Recognition of a Zooshikella Hpt domain by a nanobody

The target is an Hpt domain-containing protein from Zooshikella, possibly represented here by a single domain. The site is a largely helical surface, with nonpolar side chains among charged and polar ones.

Target sequence: MEHIDLAALQELQEVMEDEYNQLVETFIRDSEQRIAAMDEALAEHDAEQMRELAHSLKGSCLNMFITPLAHLAREIENLARERQLEPISPLILGLQQEFKTVSRLLKETLTD

Starting nanobody: EVQLVESGGGLVQAGGSLRLSCVASGIDFEEHYFAWYRQPPGNERDWVATIIDENTGYADSVKGRFTVSRDNAKNTLYLQMNSLEPEDTATYYCWDILIDIWGQGTLVTVSS

This is the structural model for those sequences.
């Protein structure tokens, strides 16, 4: 399965040059924080915060050509918009597992 | 071409059991995440169950009665439905969460 469109990411890497590593590291750090905050939003039943976190994660994933993770975030955003929090818990587990795979792949693209 | 095809729906009396199948093609099934949703007549789709690797989650309305499982060798997702009630009447859909692909649905009718 294609977790990241690596061809598109390679084009971004060529454009960004020396700044590419910082882009990846920022994406990973920010995404980790957003996913952790989703656990807190779910525990507090905060649908508006969940929607905002999912929306932001979706946008970041699309900008990095990470379509499966963006799809998960979009579904969480949609459910949170409708205040349907029950199905979000298993989707967060999927996010965490997919993000682990994505993070590993992104780190493999880093340059010295 | 990616396809998900549900089967196993039908007419069953209250208290009965059915097993639904969802056969996937065109994907590396073992690496994907799946959910079952259902759409009661005249209503929105409702979450039923999710399976991500070995982790499963269930809606409160089906917990203890429904079991989601997968057979990676057969590229098949299952939903075992026991102790069926008339309120379980719906079209049941399988969903590939990572690539956002839905099946065509299979109708389950539970008569009193």
């Amino acid at each position: 399965m294609e977790h990241i469109d690596l061809a598109a990411l390679q084009e971004l890497q060529e454009v960004m040059e020396d700044e590419y590593n910082q882009l990846v590291e920022t994406f990973i750090r920010d995404s980790e924080q957003r996913i952790a905050a989703m656990d807190e939003a779910l525990a507090e039943h905060d649908a508006e915060q969940m929607r905002e976190l999912a929306h932001s994660l979706k946008g970041s994933c699309l900008n990095m050509f990470i379509t499966p993770l963006a799809h998960l975030a979009r579904e969480i955003e949609n459910l949170a918009r409708e205040r349907q929090l029950e199905p979000i818990s298993p989707l967060i587990l999927g996010l965490q597992q997919e993000f682990k795979t994505v993070s590993r792949l992104l780190k493999e693209t880093l340059t010295d | 071409e990616v396809q998900l095809v549900e089967s196993g729906g039908g007419l069953v009396q209250a208290g009965g059991s059915l097993r639904l199948s969802c056969v996937a093609s065109g994907i590396d099934f073992e690496e994907h995440y799946f959910a079952w949703y259902r759409q009661p007549p005249g209503n929105e789709r409702d979450w039923v169950a999710t399976i991500i690797d070995e982790n499963t989650g269930y809606a409160d309305s089906v917990k203890g009665r429904f079991t989601v499982s997968r057979d990676n060798a057969k590229n098949t997702l299952y939903l075992q439905m026991n102790s069926l009630e008339p309120e379980d009447t719906a079209t049941y859909y399988c969903w590939d969460i990572l690539i956002d692909i839905w099946g065509q649905g299979t109708l389950v009718t539970v008569s009193s």

Numbering runs sequentially along each chain, without an antibody scheme. All structures and outcomes are computed, and none has been checked by experiment.

Initially, the nanobody's CDR3 lies against target His71, Leu72, Arg74 and Glu75, while CDR2 and the framework cover target Glu86, Pro90 and Gln97. Each round mutates the baseline, the best design so far. Residues belong to the binder unless marked as the target's.

Round 1 combines p.Glu31Gln in CDR1 and p.Ala59Pro in CDR2, where the old residues graze target Met1 and Glu86, respectively. The mutant looks like a step backward in predicted binding. It has no reliable placement on the target. Proline may strain the backbone, but the two effects cannot be separated.

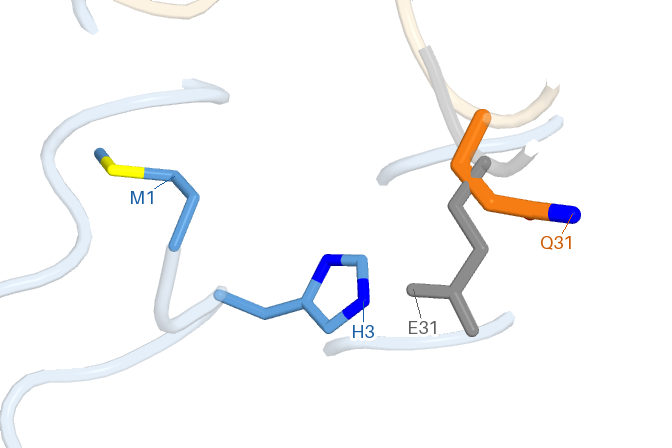
Mutation p.Glu31Gln near target Met1 and His3, with the old side chain gray, the new one orange and target residues blue. These views use one predicted model apiece and draw its polar contacts as dashes; the discussion ignores those that don't recur across predictions.

Round 2 makes p.Asp100Arg in CDR3, where aspartate rests on target His71 and forms a salt bridge with target Arg74. This strengthens the predicted interaction and becomes the baseline. Arg100 pairs with target Glu75 instead, despite the like charge of target Arg74 nearby. Other contacts shift, including a new hydrogen bond from Asn55 to target Gln97, so the gain may extend beyond the salt bridge.

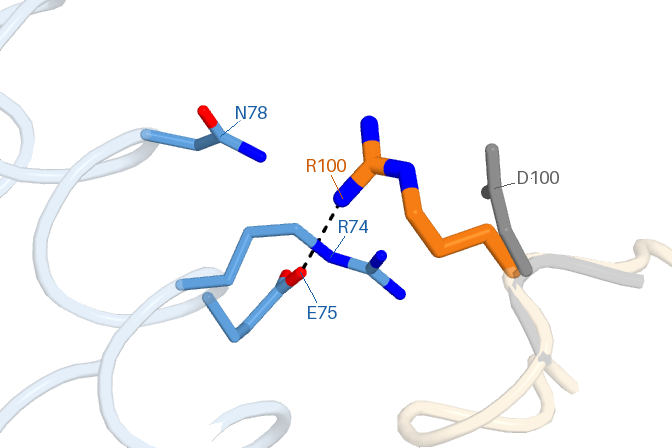
Mutation p.Asp100Arg with target Arg74, Glu75 and Asn78, the old binder superposed on the new pose.

Round 3 pairs p.Gly57Phe in CDR2 with p.Ile99Arg in CDR3. Gly57 brushes target Pro90, and Ile99 has no lasting contact. Predicted affinity is far lower, and no dependable pose emerges. Adjacent arginines at 99 and 100 may put too much positive charge near target Arg74.

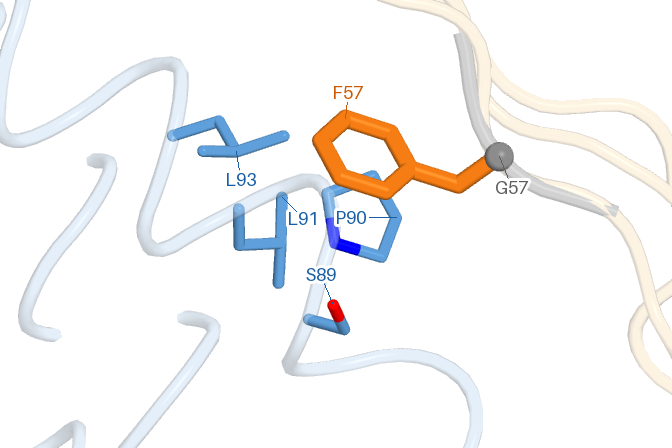
Mutation p.Gly57Phe with target Ser89, Pro90, Leu91 and Leu93, the variant superposed on the earlier pose.

Round 4 repeats p.Gly57Phe and p.Ile99Arg and adds p.Arg100Ser, removing the salt bridge to target Glu75. The model sees an improvement, and all three enter the baseline. Phe57 packs against target Pro90 and Leu93, Arg99 skims target His71, and Ser100 meets that histidine and hydrogen-bonds to target Arg74. Tyr33 gains a hydrogen bond to target Gln97 as Asn55 loses its own. Only serine distinguishes this from round 3, suggesting that it relieves crowding or repulsion in this combination.

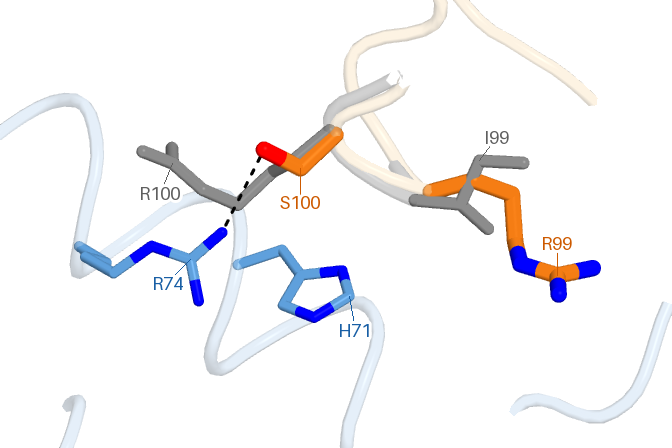
Mutations p.Arg100Ser and p.Ile99Arg with target His71 and Arg74, the old binder superposed on the new pose.

Round 5 introduces p.Asp28Thr and p.Glu31Asp in CDR1. Asp28 has no persistent partner, while Glu31 grazes target Met1 and His3. The predicted interaction is essentially unchanged, so the baseline stays. Neither new residue holds a contact, suggesting that this edge contributes little.

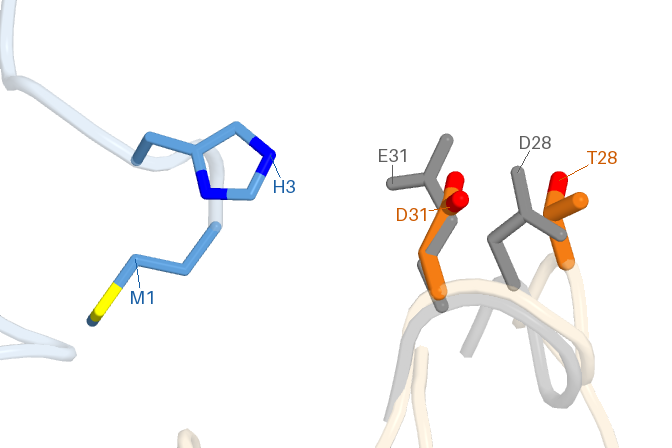
Mutations p.Glu31Asp and p.Asp28Thr near target Met1 and His3.

Round 6 tests p.Asp53Asn, at a CDR2 residue in marginal contact with target Gln97. Modelled affinity is similar, and the mutation is not kept. Asn53 hydrogen-bonds to that glutamine, but an exposed bond may do little more than replace one to water.

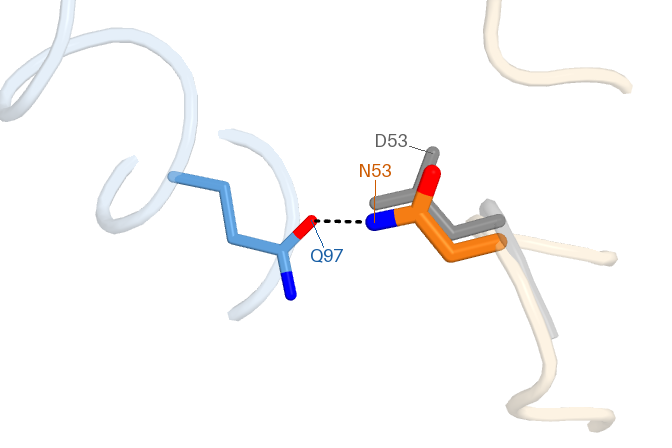
Mutation p.Asp53Asn beside target Gln97.

Round 7 combines p.Tyr33Phe and p.Asn55Pro. Tyr33, in CDR1, lies on target Gly94 and bonds to target Gln97, while Asn55, in CDR2, rests on target Leu93. This looks like a large predicted setback. Both replacements keep their packing, but the hydroxyl's bond disappears and Ile52 leaves target Pro90. The lost bond, a loop distorted by proline, or both could be responsible.

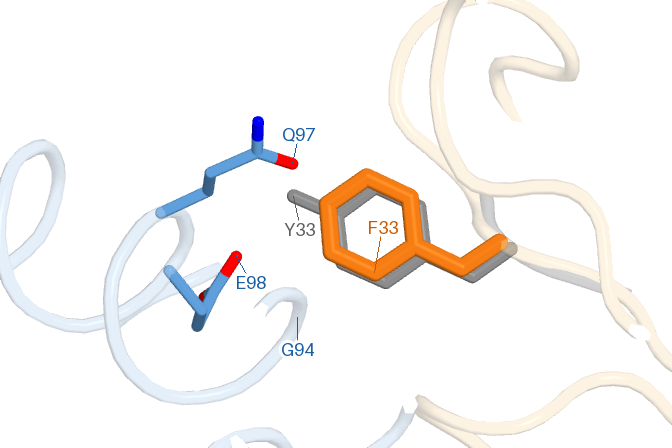
Mutation p.Tyr33Phe with target Gly94, Gln97 and Glu98.

Round 8 makes p.Ile52Phe in CDR2, where isoleucine fits against target Pro90 and Leu93. The predicted interaction weakens sharply, leaving no credible pose. The ring is probably a poor fit for a space that suits a compact aliphatic side chain.

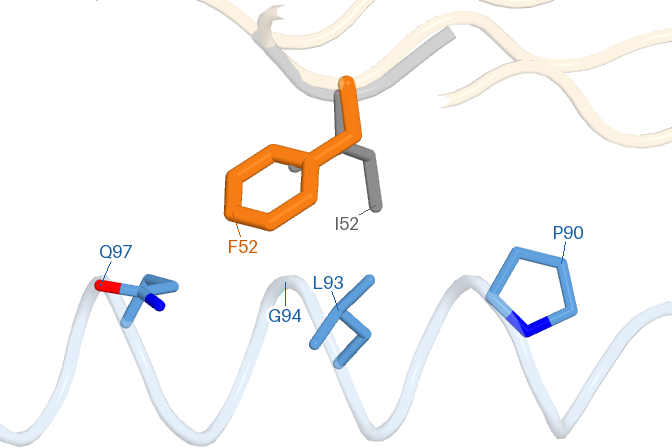
Mutation p.Ile52Phe with target Pro90, Leu93, Gly94 and Gln97.

Round 9 brings together p.Glu30Asp, p.Asp53Asn and p.Asn55Pro. Glu30 in CDR1 has no regular contact, Asp53 brushes target Gln97, and Asn55 rests on target Leu93. Computed affinity is lower. The replacements make much the same contacts, yet Ile52 again loses target Pro90. Proline, shared with round 7, is the likeliest cause, though it is never tested alone.

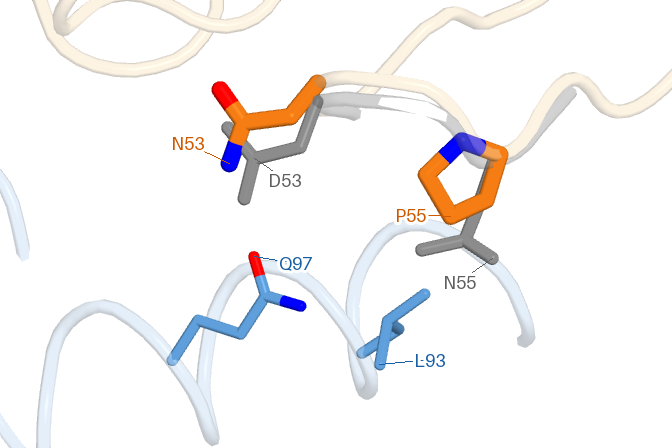
Mutations p.Asn55Pro and p.Asp53Asn with target Leu93 and Gln97.

Round 10 combines p.Tyr33Phe, p.Asp53Asn and p.Tyr58Leu. Tyr33 contacts target Gly94 and Gln97, while Asp53 and Tyr58, in CDR2, graze target Gln97 and Glu86, respectively. The prediction is a wash, and the baseline stands. Phe33 stays on target Gly94, Leu58 remains peripheral, and Arg99 gains a backbone hydrogen bond to target His71. Asn53 bonds to target Gln97, perhaps compensating for the missing hydroxyl.

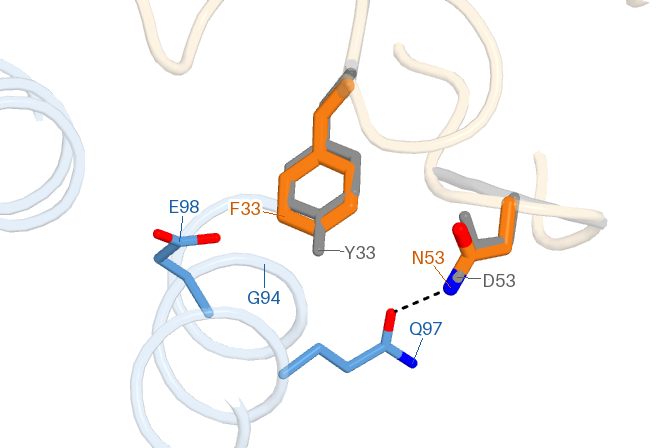
Mutations p.Tyr33Phe and p.Asp53Asn with target Gly94, Gln97 and Glu98.

Round 11 makes p.Phe57Gln, replacing the ring that covers target Pro90 and Leu93. This greatly weakens the predicted interaction, and the binder has no convincing placement. A polar amide presumably covers this nonpolar patch poorly, although earlier baselines dock with glycine here.

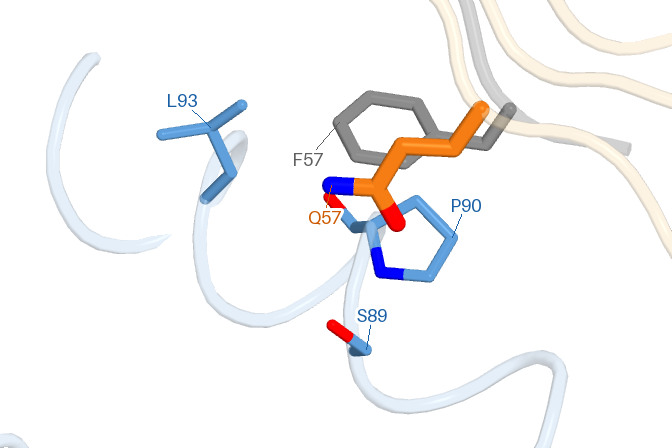
Mutation p.Phe57Gln with target Ser89, Pro90 and Leu93.

Round 12 introduces p.Asp28Trp, p.Arg99Asn and p.Ser100His. Asp28 lacks a stable contact, Arg99 skims target His71, and Ser100 engages target His71 and Arg74. Predicted affinity falls far below the baseline. Trp28 finds no partner, Asn99 still skims target His71, and His100 packs there without bonding to target Arg74. Tyr33 also loses its bond to target Gln97. The missing bonds may explain the drop, but no single mutation can be blamed.

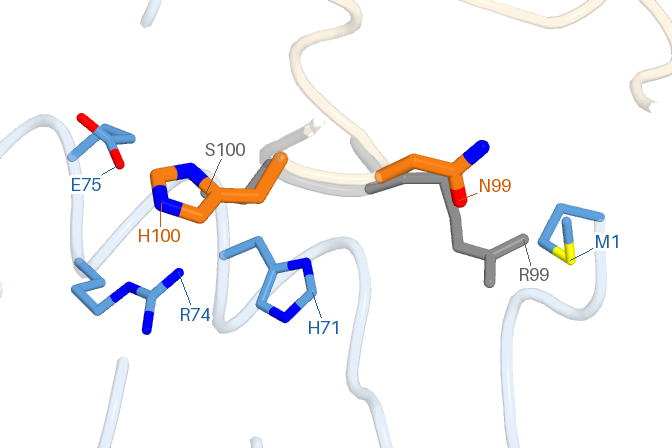
Mutations p.Ser100His and p.Arg99Asn with target Met1, His71, Arg74 and Glu75.

Round 13 isolates p.Tyr58Leu, where tyrosine only just reaches target Glu86. The model rates it a draw, and it is set aside. Leucine's contact is equally faint, suggesting that the ring adds little.

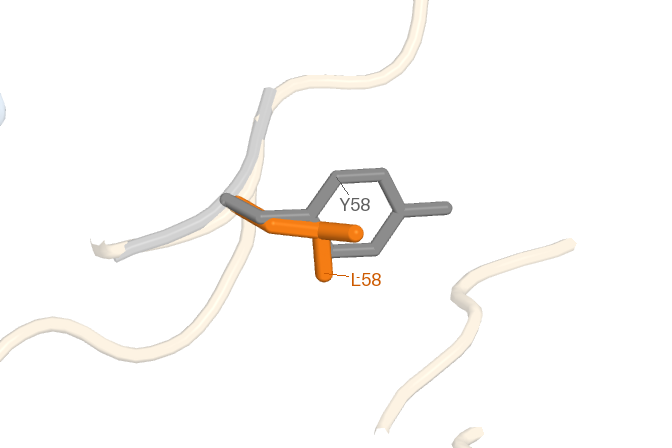
Mutation p.Tyr58Leu, with no target residue close enough to draw.

Round 14 combines p.Glu31Phe, p.Ile52Lys and p.Ser100Thr. Glu31 grazes target Met1 and His3, Ile52 packs against target Pro90 and Leu93, and Ser100 engages target His71 and Arg74. The predicted interaction becomes much weaker, with no trustworthy pose. Burying lysine's charge against nonpolar residues is a plausible cause, though either companion mutation may contribute.

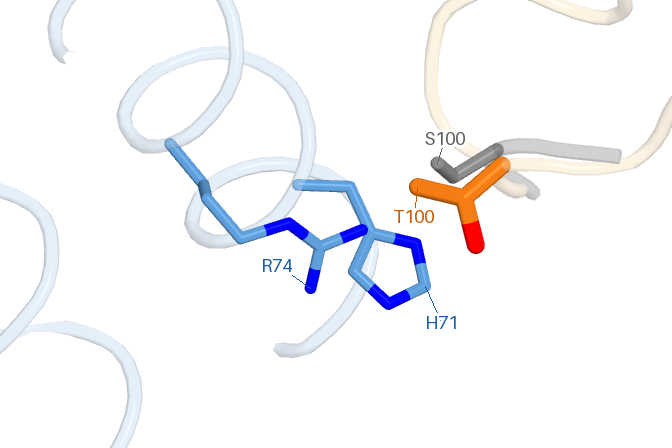
Mutation p.Ser100Thr with target His71 and Arg74, the variant superposed on the earlier pose.

Round 15 tests p.Glu31Asp alone, shortening the side chain that brushes target Met1 and His3. Expected affinity is similar, so glutamate stays. Aspartate loses those light contacts, which appear dispensable.

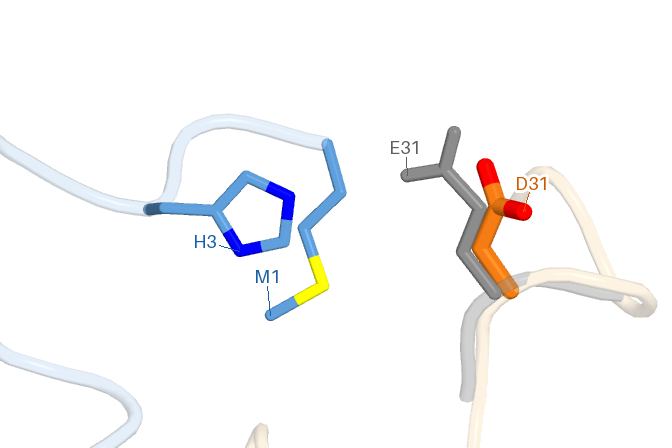
Mutation p.Glu31Asp near target Met1 and His3.

Round 16 makes p.Leu98Phe in CDR3. Leucine nestles among target Met1, Pro68, Leu72 and Glu98 and has a backbone hydrogen bond with target His71. The mutant looks level with the baseline in the model and is not retained. Phenylalanine preserves these contacts, while Asp28 bonds to the backbone of target Met1 and Asp53 to target Gln97. The pocket seems to accept either hydrophobic side chain.

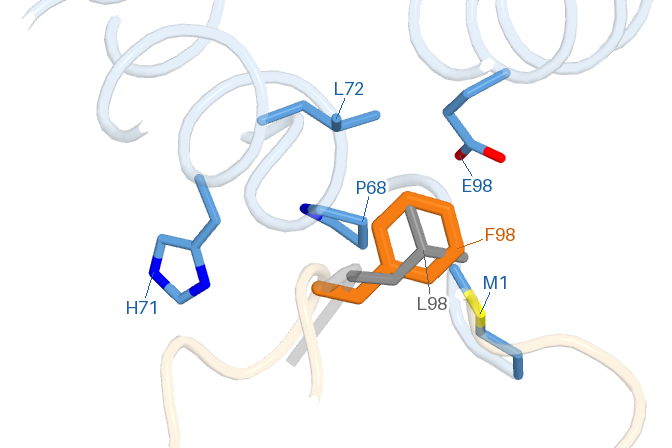
Mutation p.Leu98Phe with target Met1, Pro68, His71, Leu72 and Glu98.

Round 17 pairs p.Asp28Thr in CDR1 with p.Thr56Ile in CDR2, at positions with no sustained target contact. The predicted interaction strengthens, and both join the baseline. Neither new residue engages the target. Arg99 now packs against target Met1, while His32 leaves it and Ile52 leaves target Pro90. These contacts do not explain the gain, which may come indirectly from loop shape.

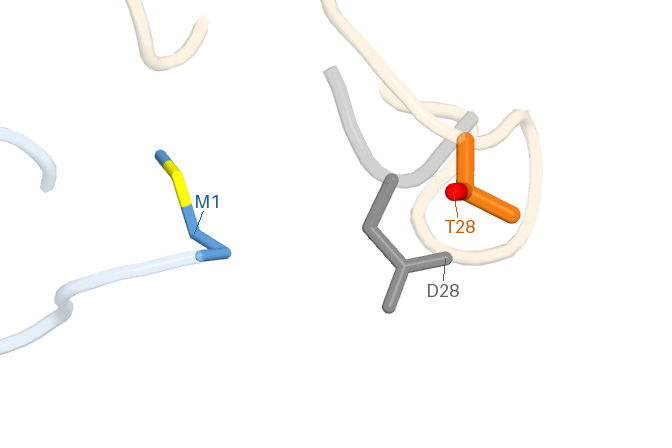
Mutation p.Asp28Thr near target Met1.

Round 18 makes p.Trp95His in CDR3, where tryptophan lies against target Glu75. Predicted affinity is higher, and the mutation is kept. Histidine hydrogen-bonds to the carboxylate, which probably prefers this small polar partner to a bulky, mostly nonpolar ring.

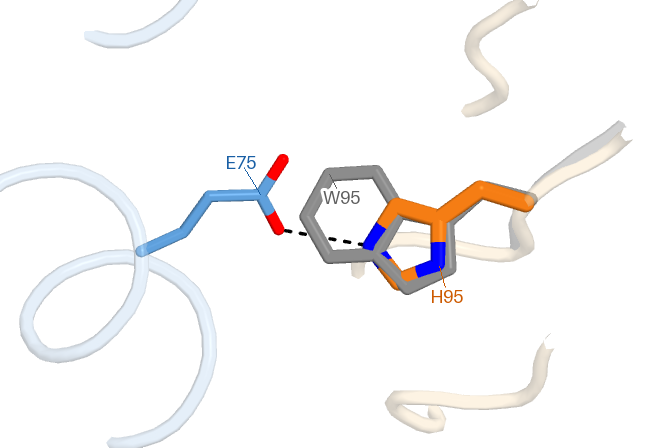
Mutation p.Trp95His beside target Glu75.

This design is the best overall, with a confidently modelled interface and far better predicted binding than the start. It carries p.Asp28Thr, p.Thr56Ile, p.Gly57Phe, p.Trp95His, p.Ile99Arg and p.Asp100Ser.

Final nanobody: EVQLVESGGGLVQAGGSLRLSCVASGITFEEHYFAWYRQPPGNERDWVATIIDENIFYADSVKGRFTVSRDNAKNTLYLQMNSLEPEDTATYYCHDILRSIWGQGTLVTVSS

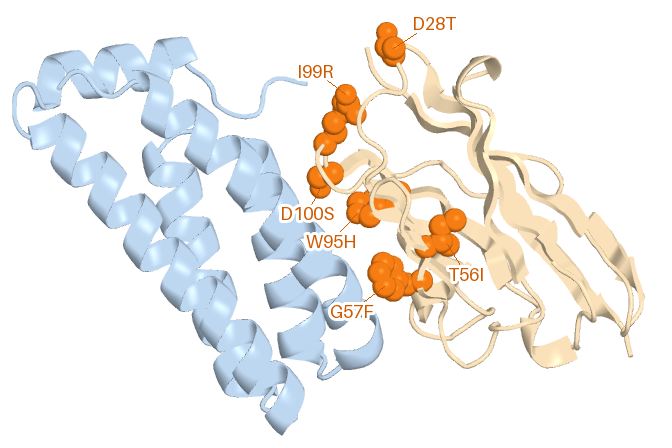
The final complex, with the target pale blue, the binder pale orange and side chains that differ from the start as orange spheres.

The predictions favor nonpolar cover for the target's helical face: Phe57 over target Pro90 and Leu93, a compact Ile52 against target Leu93 and Gly94, and leucine or phenylalanine at 98 beside target Pro68 and Leu72. Trp47, Thr50 and Ile97 add packing throughout the start and final models, but are never varied.

The target's polar groups appear to want hydrogen-bonding partners: His95 and framework Tyr37 for target Glu75, a small Ser100 for target Arg74, and Tyr33 or residue 53 for target Gln97. Positions 31 and 58 tolerate the modest changes tested singly.

The predictions disfavor phenylalanine at 52 and glutamine at 57. On evidence from combined mutations, they also caution against lysine at 52, proline at 55 and arginines at both 99 and 100.